Student: The target is a DUF4440 domain-containing protein from Pseudomonadota: MTTQKDIMELERRFWQAMVDMDVDTAISLLDRDSVSVSGGGIHAFTPDEYKAMALAGDGRITAFEFSDERVIFPTPDVAVASYRADQSFTVGGERHDMVVYDTTTWVRKNGAWVASAHTETPRQPAS

The starting binder is a nanobody: EVQVVESGGGLVQPGGSLRLSCAASGFPPDSYIYAIGWYRQAPGNQHERVAIIYDDGSTKYPDSVKGRFTISRDNAKNTGYLQMNSLKSEDTAVYYCATIIVTGGLIINSYWGQGTQVTVSS

A model of the two together, with the target as the first chain:
Amino acid sequence: MTTQKDIMELERRFWQAMVDMDVDTAISLLDRDSVSVSGGGIHAFTPDEYKAMALAGDGRITAFEFSDERVIFPTPDVAVASYRADQSFTVGGERHDMVVYDTTTWVRKNGAWVASAHTETPRQPAS
Amino acid sequence: EVQVVESGGGLVQPGGSLRLSCAASGFPPDSYIYAIGWYRQAPGNQHERVAIIYDDGSTKYPDSVKGRFTISRDNAKNTGYLQMNSLKSEDTAVYYCATIIVTGGLIINSYWGQGTQVTVSS
Repeated sequence: MTTQKDIMELERRFWQAMVDMDVDTAISLLDRDSVSVSGGGIHAFTPDEYKAMALAGDGRITAFEFSDERVIFPTPDVAVASYRADQSFTVGGERHDMVVYDTTTWVRKNGAWVASAHTETPRQPAS
Repeated sequence: EVQVVESGGGLVQPGGSLRLSCAASGFPPDSYIYAIGWYRQAPGNQHERVAIIYDDGSTKYPDSVKGRFTISRDNAKNTGYLQMNSLKSEDTAVYYCATIIVTGGLIINSYWGQGTQVTVSS
């Protein structure tokens, strides 16, 4: 029986792969076809397309911490993880910190969990 | 292909003002502009960041321009602006706009324009 902790460990494994520049581990966790959604729109991609994007980027996530974690299971084979991520990254030789609220939809296929959809919403300033 | 284009440079007398513009286009549909920064480089010097504005509207400036330069952004137009007041001869440089773009939620890139010349001459 898959738990909320198990799903968040998959999420951490993907984010740690990004920190480690371990593109092979990252793509091993992706569905055959995945979508991502942000304020700019919707982008569908394959693991090979993700790899090309990751290798072309000049930014690197250097640290992350999840909080406010919540996982729901609409069915036993579908999990929706939601969390706050406090991340640090470098790009252009400069360090930055960023807070995002993300979701990932994980789907169990052939005994393995893969990420099929991801959304990211940057934290809005307090007003 | 992502393009970053600066405009608004020119020749100005000391004490004068200029407004630079930075227009970004061509980024993937699942991307957003995390930050817009202005950098300058005089001949023989390294790049110096003179302003940055983040997606939450917060800004940072070095002491050399604080109080004289103001950065802003128009997210609907994917455009950043640098208002430069009380210009001094030491502000003479090529000014570059750089954008930090997050794509696919987790892919991070910077994109730089070709630069616009600012000359402050008495």

How does it sit, numbering each chain sequentially?

Tutor: All structures and binding outcomes here are computed, not measured. In CDR3, Leu106 and Ile107 lie against the target's helices, Ile100 rests on its strands, and residues 108 to 110 follow its loop around Asp58. CDR1 spans strand residues including the target's Ser38, Met98 and Glu120, while framework Tyr39 and Arg49 engage its Glu94.

Student: Binder Val102 only grazes the target's Met98 and Glu120. How does Val102Glu look for binding?

Tutor: Poor; predicted binding deteriorates. The variant has no reliable pose, so repulsion from the target's Glu120 is only a guess.

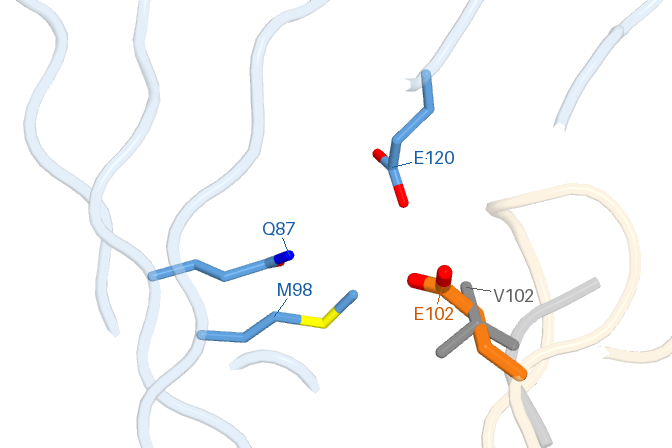
Val102Glu, with the old side chain gray, the new one orange, and target Gln87, Met98 and Glu120 blue. In every panel, a dashed line is a polar contact in that particular model; the text goes by what most predictions agree on, which may be fewer bonds.

Student: Binder Ile100 sits against the target's Phe89, Val91 and His96. Does Ile100Tyr improve or worsen binding?

Tutor: It worsens predicted binding greatly. The new contacts are uncertain, but an aromatic ring may be too bulky here.

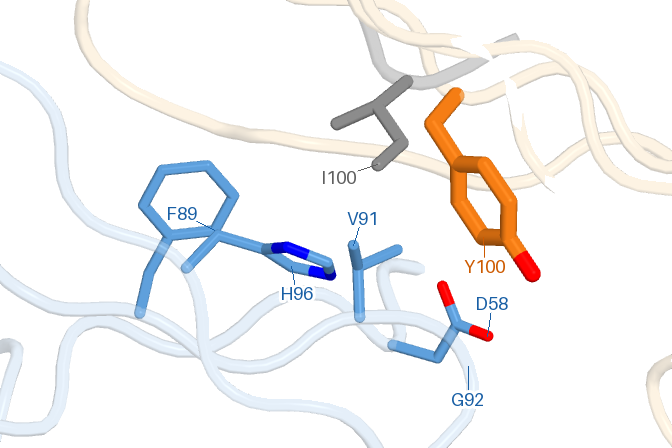
Ile100Tyr beside target Asp58, Phe89, Val91 and His96.

Student: At that same patch, is Ile100Phe harmful or helpful?

Tutor: Very harmful, the prediction suggests, again without a dependable pose. Phenylalanine lacks tyrosine's hydroxyl, so the ring itself is the likelier problem.

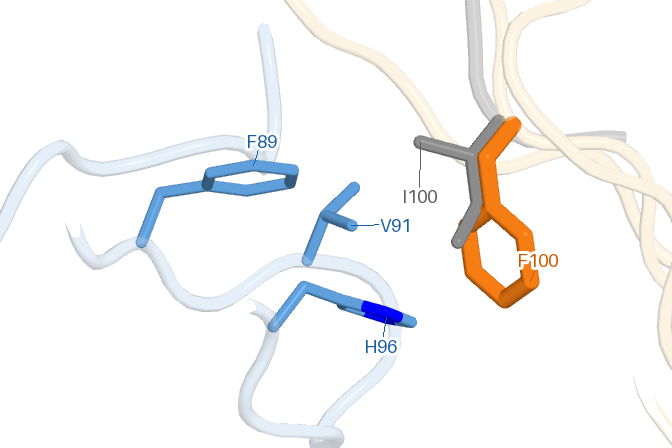
Ile100Phe beside target Phe89, Val91 and His96.

Student: Ile100Leu/Ser110Asp also replaces a serine that hydrogen-bonds to the target's Asp58. What is the expected outcome relative to the running best?

Tutor: Likely much impaired, so the starting design stays. No trustworthy pose emerges. Altered branching at 100 or an acid near the target's Asp58 could be responsible, but this pair cannot separate them.

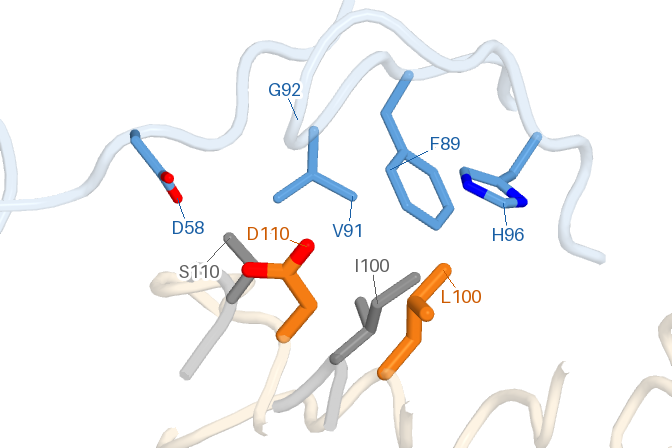
Ile100Leu/Ser110Asp with target Asp58, Phe89, Val91 and His96.

Student: Gly104 in CDR3 hardly reaches the target's Ser36 and His118. Is Gly104Leu affinity-enhancing, affinity-reducing or affinity-neutral?

Tutor: Strongly affinity-enhancing in the prediction, and it becomes the running best. Leucine nestles among the target's His43, Phe45, Tyr50 and Met53, while binder Pro28 and Thr103 also gain contact with that methionine. It probably fills a largely hydrophobic hollow between strand and helix that glycine leaves empty.

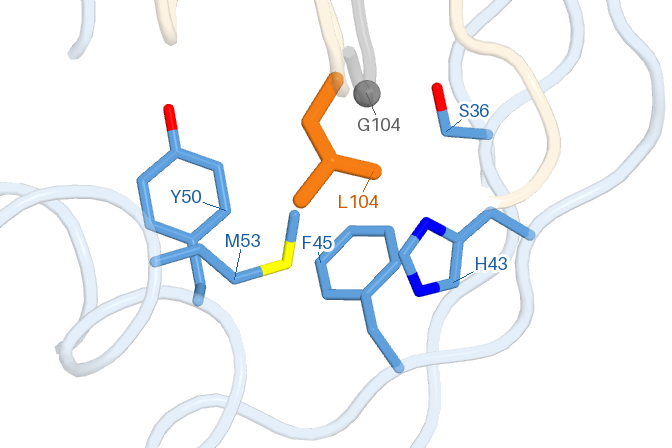
Gly104Leu among target Ser36, His43, Phe45, Tyr50 and Met53.

Student: Binder Asn109 touches the target's Gly57 and hydrogen-bonds to its Asp58 backbone. Imagine a variant differing from the running best only by Asn109Asp. How would its affinity compare?

Tutor: Much lower predicted affinity. Those contacts survive, but a negative charge now sits close to the target's Asp58. Since the shape hardly changes, repulsion is the likely cause.

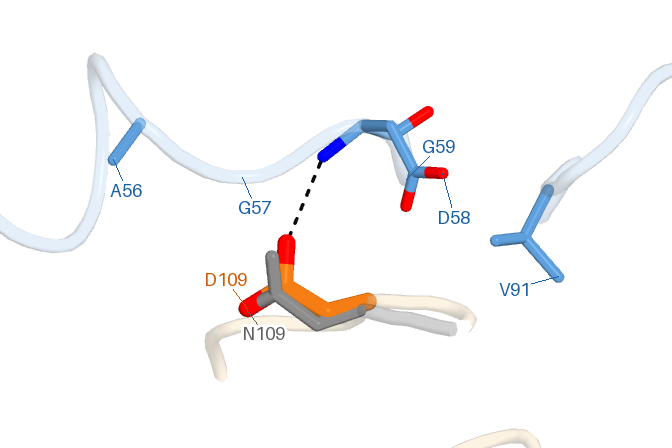
Asn109Asp beside target Ala56, Gly57, Asp58 and Gly59.

Student: Binder Ser110 bonds to the target's Asp58 through both backbone and side chain. How does Ser110Asp look alone?

Tutor: Very poor; modelled binding deteriorates sharply. Aspartate reaches the target's Gly59 backbone and Val91 but gives up the bonds to Asp58. This acidic loop seems again to resist a negative neighbour.

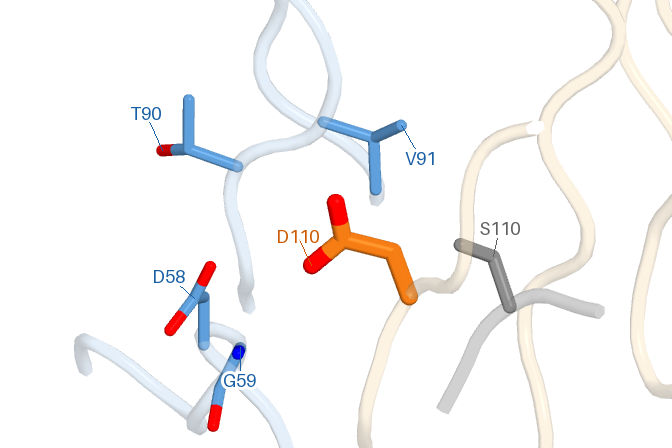
Ser110Asp beside target Asp58, Gly59, Thr90 and Val91.

Student: In the running best, Val102 just brushes the target's Glu120. Does Val102Ile improve or worsen binding?

Tutor: It worsens it, as modelled. Isoleucine gains contact with the target's Met98, but binder Pro28 and Thr103 lose theirs with its Met53. A larger residue here may nudge the loop out of place.

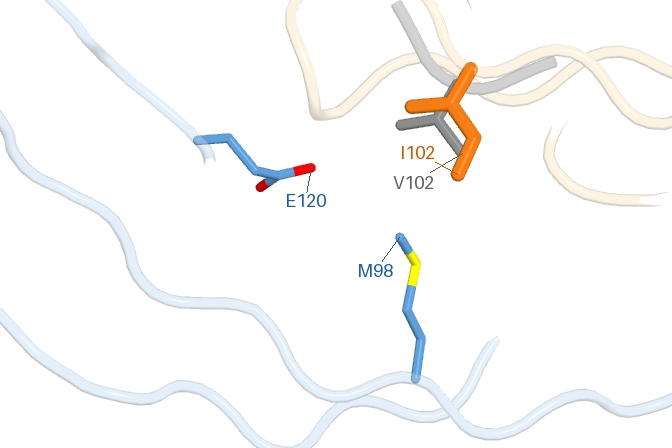
Val102Ile near target Met98 and Glu120.

Student: Asp55 in CDR2 makes only faint contact with the target's Met98 and Pro122. Is Asp55Ile harmful or helpful?

Tutor: Helpful, by the prediction, and it joins Leu104 in the running best. Isoleucine settles against the target's Pro122, although binder Asp56 loses contact with its Pro125. A nonpolar side chain presumably suits the proline ring better than a carboxylate, which prefers water.

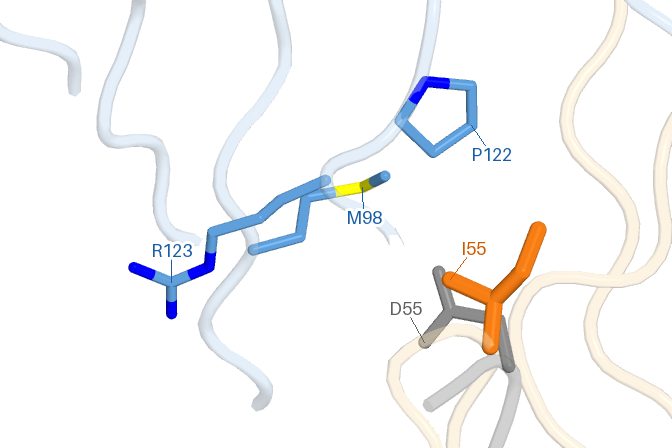
Asp55Ile near target Met98, Pro122 and Arg123.

Student: Binder Tyr32 lies against the target's Ser38, Met98, Glu120 and Pro122, hydrogen-bonding to Glu120. Binder Asp56 skims target residues 123 to 125. What is the expected outcome of Tyr32Arg/Asp56Tyr?

Tutor: Likely severely impaired relative to the running best. Arg32 forms a salt bridge with the target's Glu120 and keeps Pro122, but loses Ser38 and Met98. Tyr56 meets the target's Pro125. The salt bridge may not repay the lost aromatic packing, though neither mutation is tested alone.

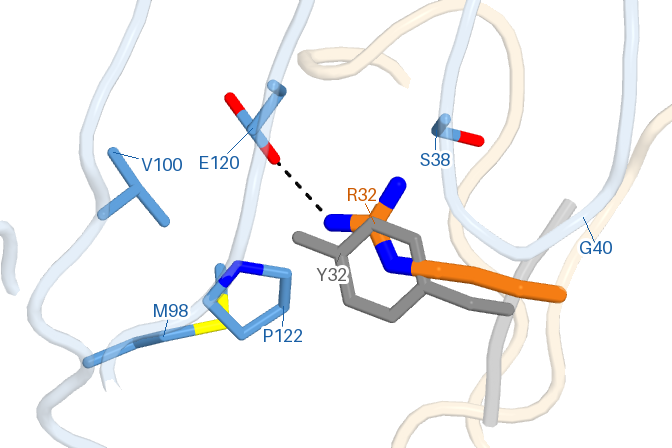
Tyr32Arg among target Ser38, Met98, Glu120 and Pro122.

Student: Binder Leu104 contacts the target's His43, Phe45, Tyr50 and Met53. How would you categorise Leu104Gly?

Tutor: Strongly affinity-reducing, as computed. Glycine loses that packing and scarcely reaches the target's Ser36 and His118. Filling the hollow appears to matter with binder Ile55 present too.

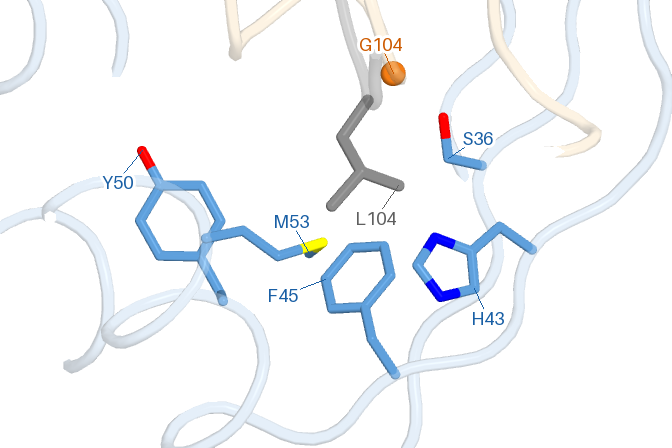
Leu104Gly among target Ser36, His43, Phe45, Tyr50 and Met53.

Student: Binder Thr103 leans on the target's Met53. If Thr103Ser were the only change, how would affinity compare?

Tutor: Predicted affinity is roughly unchanged, and threonine stays. Serine keeps only a glancing contact with that methionine, suggesting that threonine's methyl group contributes little.

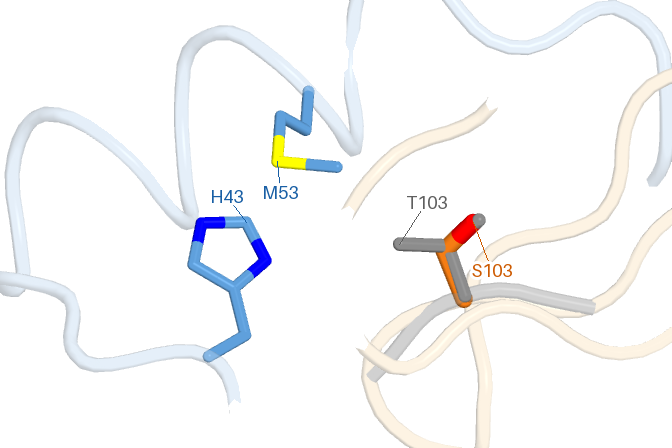
Thr103Ser near target His43 and Met53.

Student: Binder Ile107 rests on the target's helical Tyr50, Met53 and Ala54. How does Ile107Trp look?

Tutor: Poor; binding is expected to deteriorate. Tryptophan retains the target's Met53 and Ala54 but loses Tyr50. Its broad, rigid ring probably fits this helix less closely.

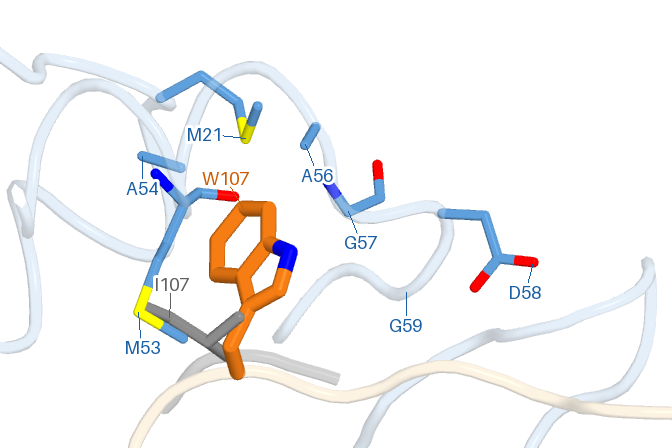
Ile107Trp beside target Met21, Met53, Ala54 and Gly57.

Student: Binder Tyr34 contacts the target's Phe89, His96 and Met98 and hydrogen-bonds to its Asp97 backbone. Binder Ser110 still bonds to target Asp58. Does Tyr34Phe/Ser110Gln improve or worsen binding?

Tutor: It improves predicted binding, and both mutations enter the running best. Phe34 keeps the ring contacts without the hydrogen bond. Gln110 keeps the backbone bond to the target's Asp58 and trades the side-chain bond for contact with its Val91. Binder Tyr54 also gains packing and a hydrogen bond with target His96. The added contacts may outweigh the lost ones, but neither mutation can take the credit alone.

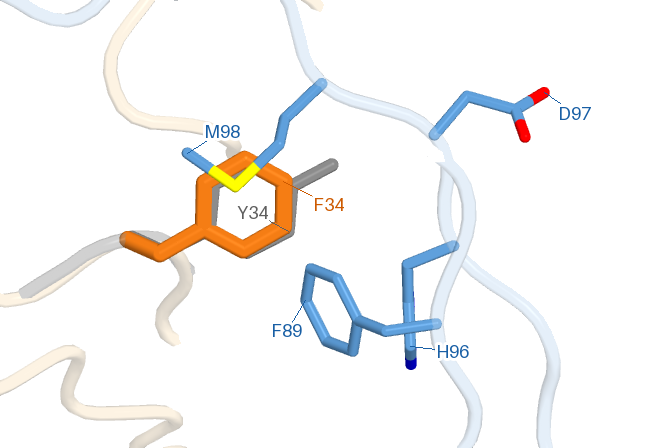
Tyr34Phe beside target Phe89, His96, Asp97 and Met98.

Student: Asp30 in CDR1 hydrogen-bonds to the target's Ser36 and Ser38 and touches its Val37 and His43. Is Asp30Gly harmful or helpful?

Tutor: Neither, according to the prediction, so aspartate stays. Glycine bonds through its backbone to the target's Ser38 and Gly40, which may compensate for the missing side chain.

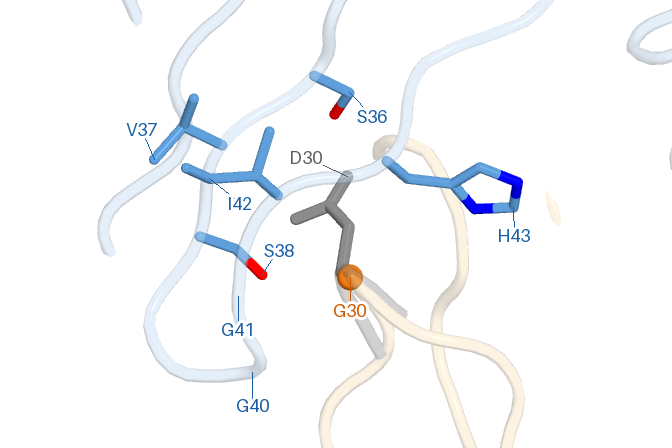
Asp30Gly beside target Ser36, Val37, Ser38, Gly40 and His43.

Student: Binder Leu106 lies against the target's Phe14, Trp15 and Met18, and Ile107 against its Tyr50, Met53 and Ala54. What is the expected outcome of Leu106Tyr/Ile107Trp?

Tutor: Likely impaired relative to the running best. Of those target residues, Tyr106 keeps only Met18 and Trp107 only Met53. Binder Leu104 also loses target Tyr50. The large rings seem to seat poorly, but Ile107Trp is already unfavourable alone, so the tyrosine's share is unclear.

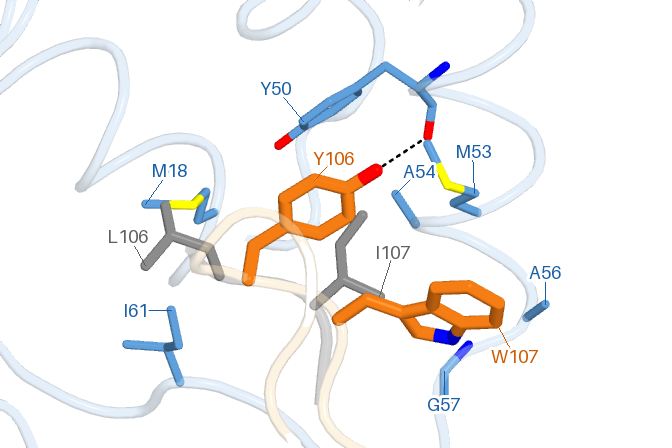
Leu106Tyr/Ile107Trp among target Met18, Tyr50, Met53 and Ala54.

Student: Which design comes out best overall?

Tutor: The one carrying Tyr34Phe/Asp55Ile/Gly104Leu/Ser110Gln, which is predicted to bind far better than the start and has a confidently modelled interface: EVQVVESGGGLVQPGGSLRLSCAASGFPPDSYIFAIGWYRQAPGNQHERVAIIYIDGSTKYPDSVKGRFTISRDNAKNTGYLQMNSLKSEDTAVYYCATIIVTLGLIINQYWGQGTQVTVSS

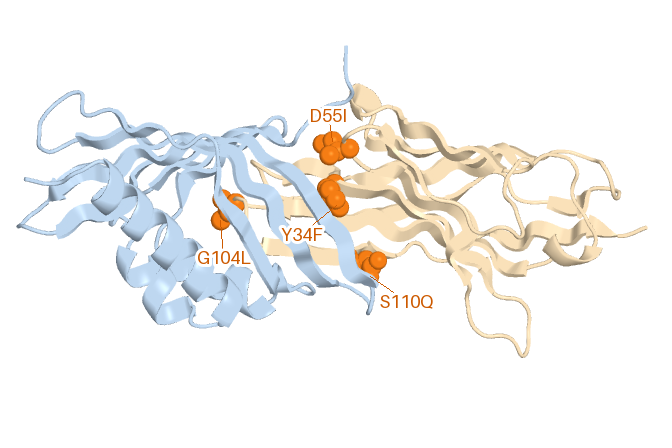
The final complex, with the target pale blue, the binder pale orange, and side chains that differ from the start as orange spheres.

Student: What does this target want from a binder?

Tutor: The predictions favor medium-sized aliphatic side chains in CDR3. The clearest case is Leu104, between the target's His43, Phe45, Tyr50 and Met53. Ile100 suits the strand patch around target Phe89, while Leu106 and Ile107 cover the helices. Valine fares best of the residues tried at 102. In CDR2, nonpolar Ile55 is preferred over aspartate beside target Pro122.

The favored design also lays the rings of Tyr32 and Phe34 against the strands and pairs Arg49 with the target's Glu94, though that salt bridge is never tested. Neutral Ile108, Asn109 and Gln110 hydrogen-bond to the target's Asp58 loop. Binder positions 30 and 103 tolerate the smaller residues tried.

The predictions argue against leaving 104 without a side chain, placing aromatic rings at 100 or tryptophan at 107, enlarging 102, and combining Tyr32Arg with Asp56Tyr. They also strongly disfavor aspartate at 109 or 110, next to the target's own Asp58.